# Side-chain changes in a minibinder against a bacterial nuclear transport factor 2 family protein

Target sequence (possibly one domain of the protein): MRTPAGPEIKQVLAVEAMRVQALLDADIAVLDQITAQDYVHVESNGRRRSKTEFLDGLARSEYRFESFVIDENRVRIVGPVAIVTGRYHNDIRTRDGLQPTKYARHIRVYVKDGGRWRNIAHQATQIPPHAP

Starting binder, 66 residues: MGDVIFAVKISPHLYVALYAEGDDLVVRLYEVDDDDNIIKSEEIAREKNEGDNPIDPEYVPFKLKK

Co-folded model of the target and the binder:
Amino acid sequence: MRTPAGPEIKQVLAVEAMRVQALLDADIAVLDQITAQDYVHVESNGRRRSKTEFLDGLARSEYRFESFVIDENRVRIVGPVAIVTGRYHNDIRTRDGLQPTKYARHIRVYVKDGGRWRNIAHQATQIPPHAP
Amino acid sequence: MGDVIFAVKISPHLYVALYAEGDDLVVRLYEVDDDDNIIKSEEIAREKNEGDNPIDPEYVPFKLKK
Repeated sequence: MRTPAGPEIKQVLAVEAMRVQALLDADIAVLDQITAQDYVHVESNGRRRSKTEFLDGLARSEYRFESFVIDENRVRIVGPVAIVTGRYHNDIRTRDGLQPTKYARHIRVYVKDGGRWRNIAHQATQIPPHAP
Repeated sequence: MGDVIFAVKISPHLYVALYAEGDDLVVRLYEVDDDDNIIKSEEIAREKNEGDNPIDPEYVPFKLKK
């Protein structure tokens, strides 16, 4: 067993925390910095969005995260790739009002580029609130 | 192989891909040669696909060569 991956795992978890806070704050500058240009975002309902579509929705207040809680985050490092799997729940406000709390399993992929981890993909699958 | 959700070239000879396979979402690493032919692959993660994630393969921005 080797522990040298621990610092990189901590780096990825720090970017995950930055992402959560930036989503809550609608901080487009931070999200742009930590998100790869060819990013793919797959929502729990199957909707697929590019980086531009994802960020523009936040920038124009088409949706807003009112809460976002990571329930579990596991990181696996394979060379320049980090795979983050886990679960989260959030509350999203849209033009139709506050939506029901969403619980989901996620897969996020990061790639290390120029010494920094950038999120290249997010995929979520909706789960029941009490799923193990 | 199921429907590809994405594939990204992360180095000259390495791709990472996420795809749907039956009831699962699978992450694979692909090693490729200089012509993007797949030399070998390795599954590195697998999670339950508990939602409806119908991805049309024709909308995937990149497809790996065979």

The site is a mostly β-sheet surface of the target, where V40, V42, V78, I83, I107, V109, V111, I120 and A121 meet hydrophobic side chains from the binder's four strands. The binder's backbone hydrogen-bonds to target R48 and R76, and binder loop residues E50 and N53 reach target R105 and Q123, respectively. All structures and binding outcomes here are computed, and none has been tested by experiment.

Each variant is built on and compared with the reference, the best design up to that point. Changes always refer to binder residues.

## 1. I44P/Y59V

I44P/Y59V is a poorer predicted binder than the starting design. In the reference, I44 on strand 4 lies against target V78 and I83 and forms a backbone hydrogen bond with R76, while the binder's loop residue Y59 only grazes target R48. The variant cannot be placed reliably, so its contacts are unknown. Proline lacks an amide hydrogen and fits strands badly, which makes I44P a plausible cause, but the two changes are not separated. Neither is kept.

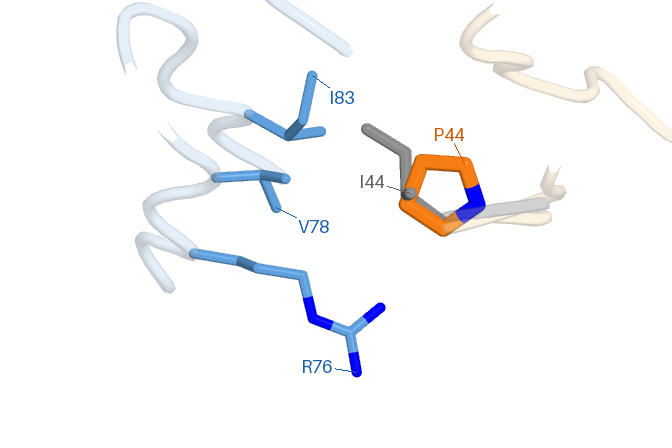
I44P near target R76, V78 and I83, with the variant laid onto the earlier pose; in close-ups the old side chain is gray, the new one orange and target residues blue. Dashes in these pictures mark polar contacts in a single prediction; only those that persist from model to model count as bonds in the text.

## 2. L18F

With L18F, predicted affinity decreases. L18, on strand 2, rests against target Q123, and with phenylalanine the binder's placement becomes uncertain. A rigid aromatic ring may be too bulky here, although there are no dependable contacts to confirm this. Leucine stays.

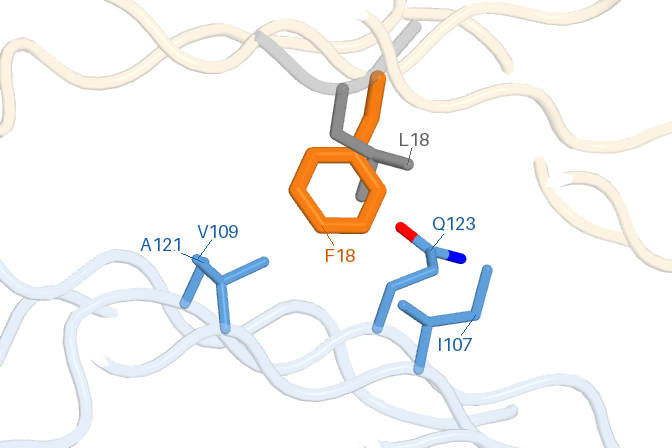
L18F with target I107, V109, A121 and Q123.

## 3. D52K

D52K is predicted to be advantageous and becomes the reference. This loop position is peripheral: aspartate brushes target S44, and lysine brushes S44 and T125. Elsewhere, binder F6 gains contact with target Q123, and binder L18 with target I107. The charge reversal may act indirectly on how the binder sits, as the lysine's own contacts do not explain the gain.

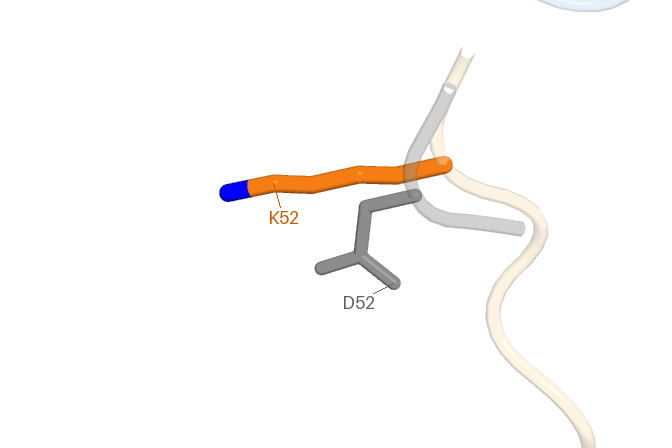
D52K, with the old binder laid onto the new pose and no target residue close enough to be drawn.

## 4. I5V

I5V lowers predicted affinity and is not carried forward. On strand 1, I5 contacts target V42 and makes a backbone hydrogen bond with R48. Valine, one carbon smaller, still reaches V42, but that bond is absent. Binder F6 also loses target V42 and Q123, and binder V8 loses V40, suggesting that the strand as a whole sits less closely in this model.

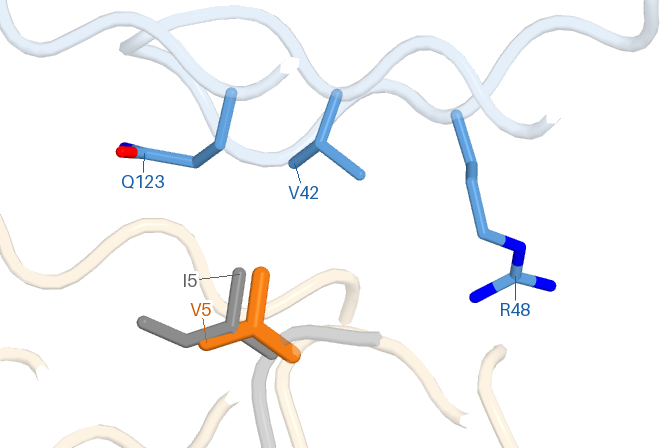
I5V with target V42, R48 and Q123.

## 5. N53Q

N53Q gives a large increase in predicted affinity and joins D52K in the reference. The loop asparagine hydrogen-bonds to target Q123 and T125. Glutamine keeps the bond to Q123, lies against both residues and forms a new hydrogen bond to the backbone of target E43. Binder E50 also picks up contact with target I127. The extra methylene probably lets the amide bridge two target strands.

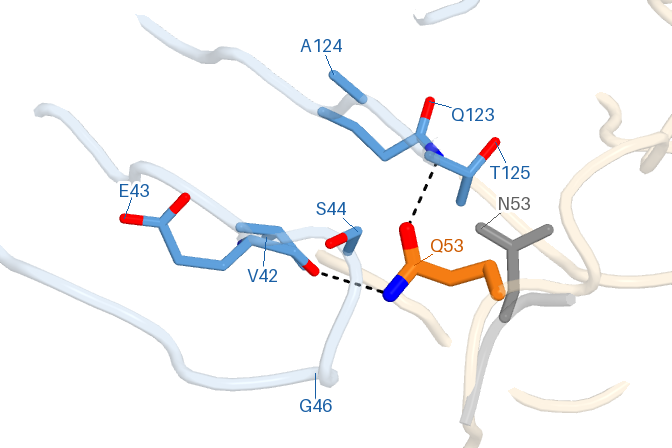
N53Q with target V42, E43, S44, G46, Q123, A124 and T125.

## 6. I5M

I5M is predicted to be severely damaging. Methionine gives up both the contact with target V42 and the backbone bond to R48, and meets Q123 instead. Binder E50 loses target I127, and binder P54 loses G46. A long, unbranched side chain seems to settle away from the spot that a compact, β-branched one occupies. Isoleucine is retained.

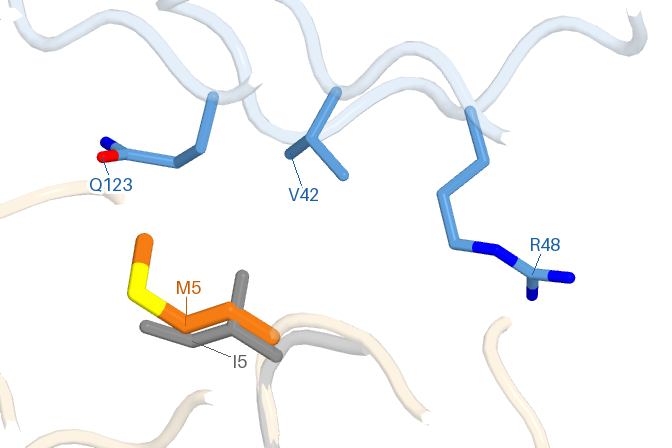
I5M with target V42, R48 and Q123.

## 7. P54S

P54S leaves predicted affinity about unchanged. The binder's loop proline lies along target S44, N45 and G46. Serine stays against N45 and hydrogen-bonds to the S44 backbone, including through its own main chain. Binder Q53 also bonds to the S44 backbone, and binder E50 gains a backbone bond with target T125. However, binder I5 loses its bond to target R48, and binder F6 its contact with Q123. Gains and losses may cancel, and the reference stands.

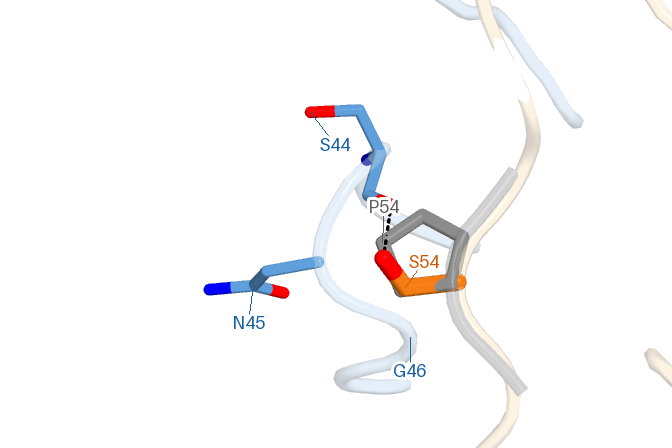
P54S with target S44, N45 and G46.

## 8. L29M/E47Q

L29M/E47Q is a better predicted binder, and both changes enter the reference. On strand 3, L29 hardly reaches target V78 and V81, whereas the longer methionine sits against both. On strand 4, E47 forms salt bridges with target R74 and R105 and a hydrogen bond with T85. Glutamine gives these up but hydrogen-bonds to the backbone of target G86 and H106, while lying against T85, R105 and I107. Binder V27 also gains contact with target I107.

Fuller hydrophobic contact could account for the gain, as could a neutral amide, which is cheaper to bury than a carboxylate and can donate hydrogen bonds. Neither change is tested alone.

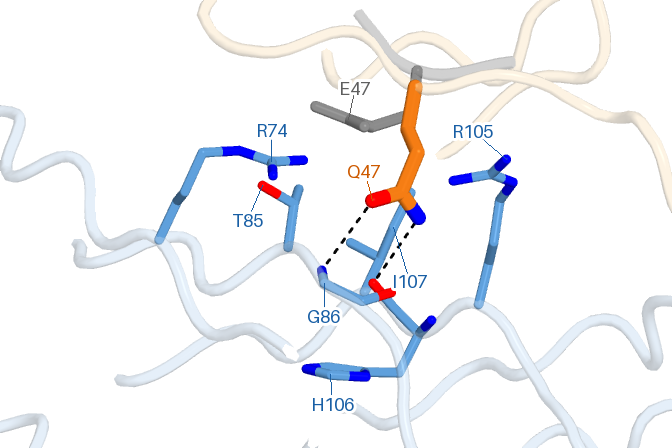
E47Q with target R74, T85, G86, R105, H106 and I107.

## 9. I5V

On the present reference, I5V is predicted to be tolerated, with no clear gain, and is not adopted. Valine now preserves both the contact with target V42 and the backbone bond to R48. Binder E50 adds contact with target R105 and a backbone bond with T125. Comparison with variant 4 suggests that the smaller branched residue suffices when the rest of the interface holds strand 1 in place.

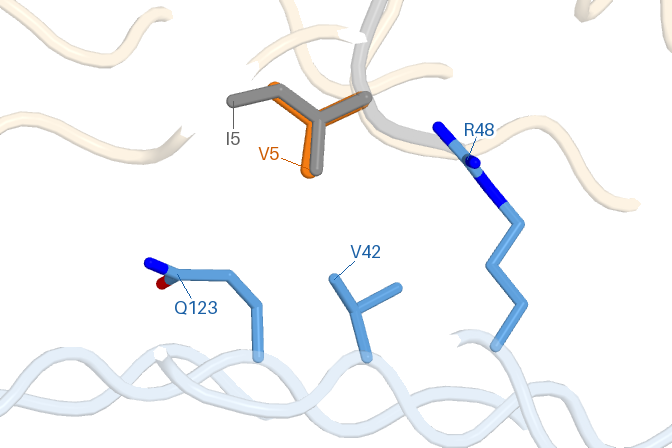
I5V with target V42, R48 and Q123.

## 10. P54K

Predicted affinity holds about level with P54K. Like serine, lysine makes a main-chain hydrogen bond with target S44 and touches N45, without proline's contact to G46. Binder Q53 bonds to the S44 backbone but lies less closely against target Q123, and binder E50 gains contacts with target R105 and T125. The new charge finds no salt-bridge partner, and proline stays.

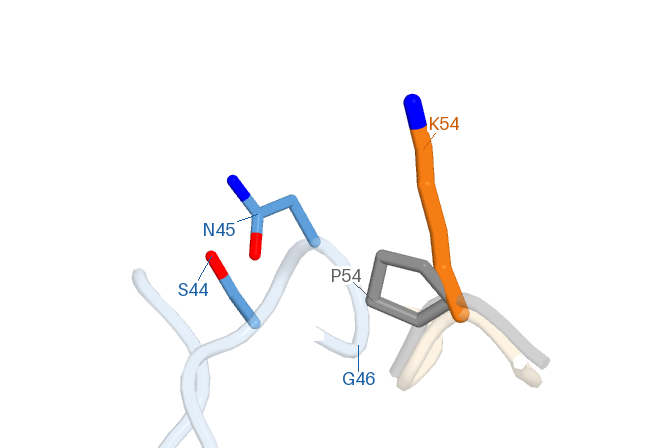
P54K with target S44, N45 and G46.

## 11. L25W/Q53H

With L25W/Q53H, predicted affinity decreases sharply, and both changes are dropped. On strand 3, tryptophan keeps the contact of L25 with target I107 and extends to Q123. Histidine makes no persistent contact with the target, so the hydrogen bonds from Q53 to target Q123 and the E43 backbone disappear. Binder P54 also loses target G46. Losing the glutamine bridge is a likely cause, given variant 5, but the bulky tryptophan may also crowd the space around Q123.

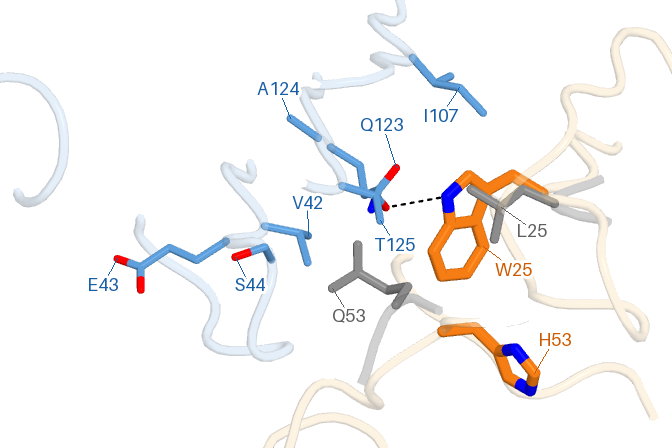
L25W/Q53H with target V42, E43, S44, I107, Q123, A124 and T125.

## 12. P54K/E58V

P54K/E58V is predicted to be neutral and does not replace the reference. K54 again makes the main-chain bond with target S44 and touches N45, while binder Q53 and E50 gain bonds with target S44 and T125, respectively. Binder loop position 58 has no lasting target contact as either glutamate or valine, consistent with an outcome like that of P54K alone.

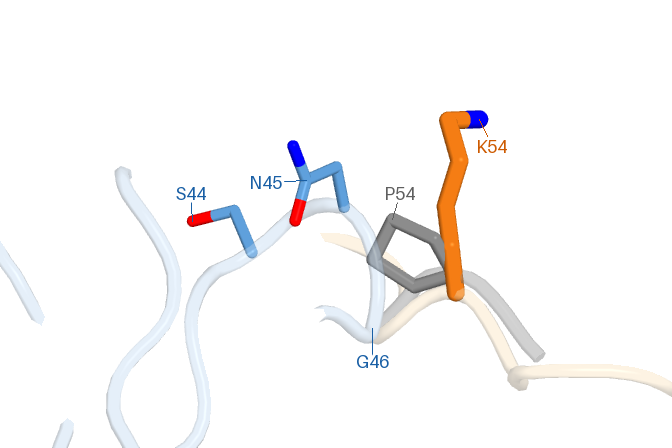
P54K with target S44, N45 and G46.

## 13. V27L

V27L makes little difference to predicted affinity. V27, on strand 3, touches target I83 and I107. Leucine keeps I83 and trades I107 for V109, while binder A45 loses its contact with I83. The larger side chain appears to redistribute hydrophobic contact without improving it, and valine remains.

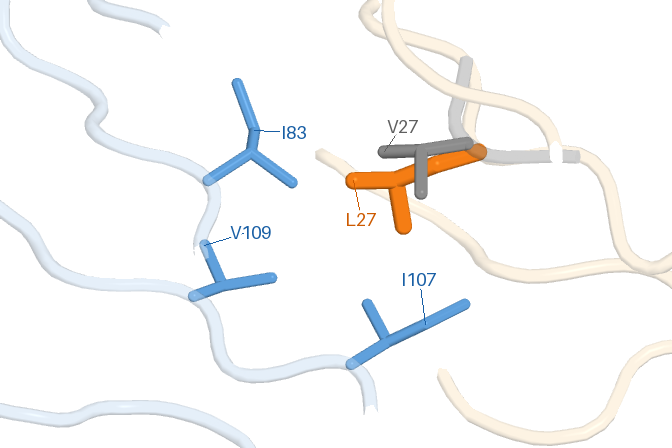
V27L with target I83, I107 and V109.

## 14. V27A

V27A is predicted to be tolerated but is not kept. Alanine loses target I107 and only skims I83. Together with V27L, this suggests that position 27 contributes little on its own, perhaps because binder L25 and I44 also cover these target residues.

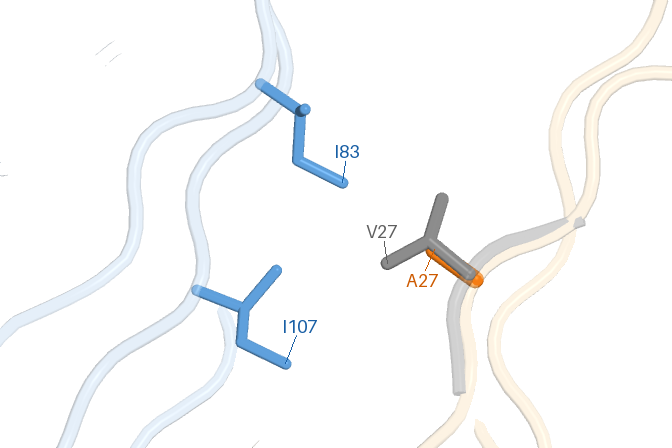
V27A with target I83 and I107.

## 15. P54K/D56N

As a predicted binder, P54K/D56N is on a par with the reference, which stands. K54 touches target S44 and N45 and forms the main-chain bond with S44, which binder Q53 also engages. In the same binder loop, D56 is at the fringe of target R48, whereas asparagine rests against G46. Binder I5 loses its backbone bond to R48. As in variant 7, that loss brings no net penalty, so this bond alone is unlikely to explain the results at position 5.

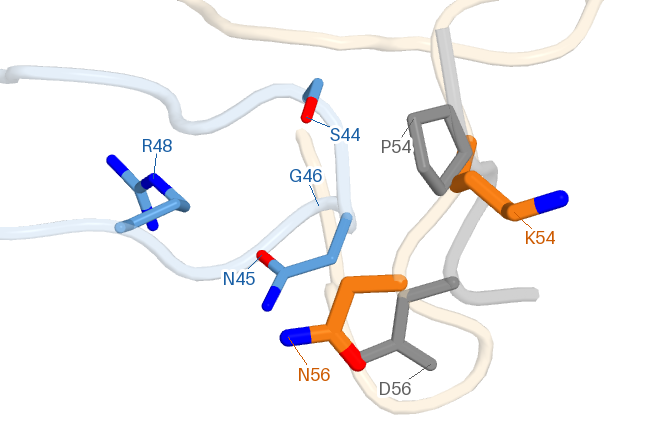
P54K/D56N with target S44, N45, G46 and R48.

## 16. P54R

P54R produces no appreciable shift in predicted affinity and is not adopted. Arginine repeats the main-chain bond with target S44 and the contact with N45, accompanied by the same gains at binder E50 and Q53 as in variant 10. Binder V27 loses contact with target I107, and Q53 lies less closely against target Q123. Serine, lysine and arginine behave alike, probably because each frees the backbone amide that proline lacks while giving up contact with target G46.

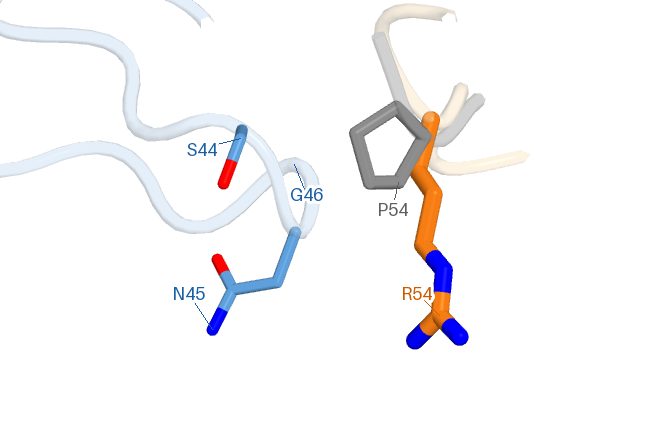
P54R with target S44, N45 and G46.

## The final design

The best design overall is variant 8, carrying L29M/E47Q/D52K/N53Q. It is a much better predicted binder than the starting design, and its interface is modelled with confidence.

Final sequence: MGDVIFAVKISPHLYVALYAEGDDLVVRMYEVDDDDNIIKSEEIARQKNEGKQPIDPEYVPFKLKK

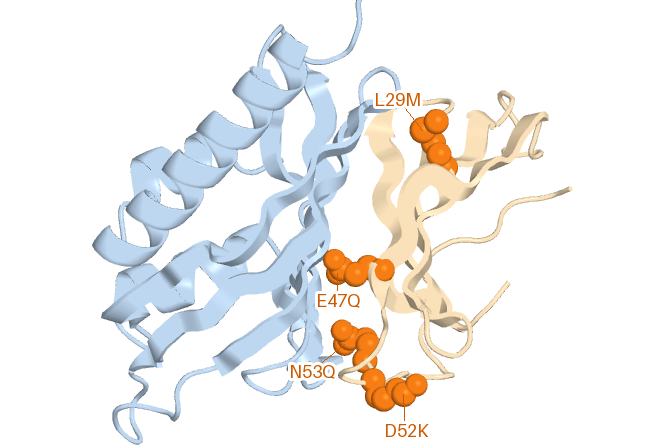
The whole final complex, with the target pale blue, the binder pale orange and side chains that differ from the start as orange spheres.

## What the predictions favor against this target

The predictions favor broad hydrophobic coverage of the target's sheet. Binder F6 spans target V40, V42, V109, A121 and Q123, while binder V8, I10 and V16 together cover V81, V109, V111 and I120. Binder L18 and L25 meet target I107, and binder M29 and I44 lie over V78. Several of these positions are never varied, so their role is inferred from contacts alone. Binder position 5 suits a β-branched residue against target V42, with isoleucine more dependable than valine.

Among the binder's polar residues, glutamine at 53 has the strongest support, linking target Q123 to the E43 backbone. Glutamine at 47, which bonds to the backbone of target G86 and H106, is favored jointly with methionine at 29. Lysine is preferred to aspartate at 52 for reasons that remain unclear, and E50 supplies a salt bridge to target R105. Binder positions 27 and 54 accept every replacement tried, and the changes at 56 and 58 appear neutral alongside P54K.

The predictions argue against methionine at binder position 5 and phenylalanine at 18. They also disfavor I44P/Y59V and L25W/Q53H as pairs, where the likely lessons are to keep proline out of strand 4 and to preserve the glutamine at 53.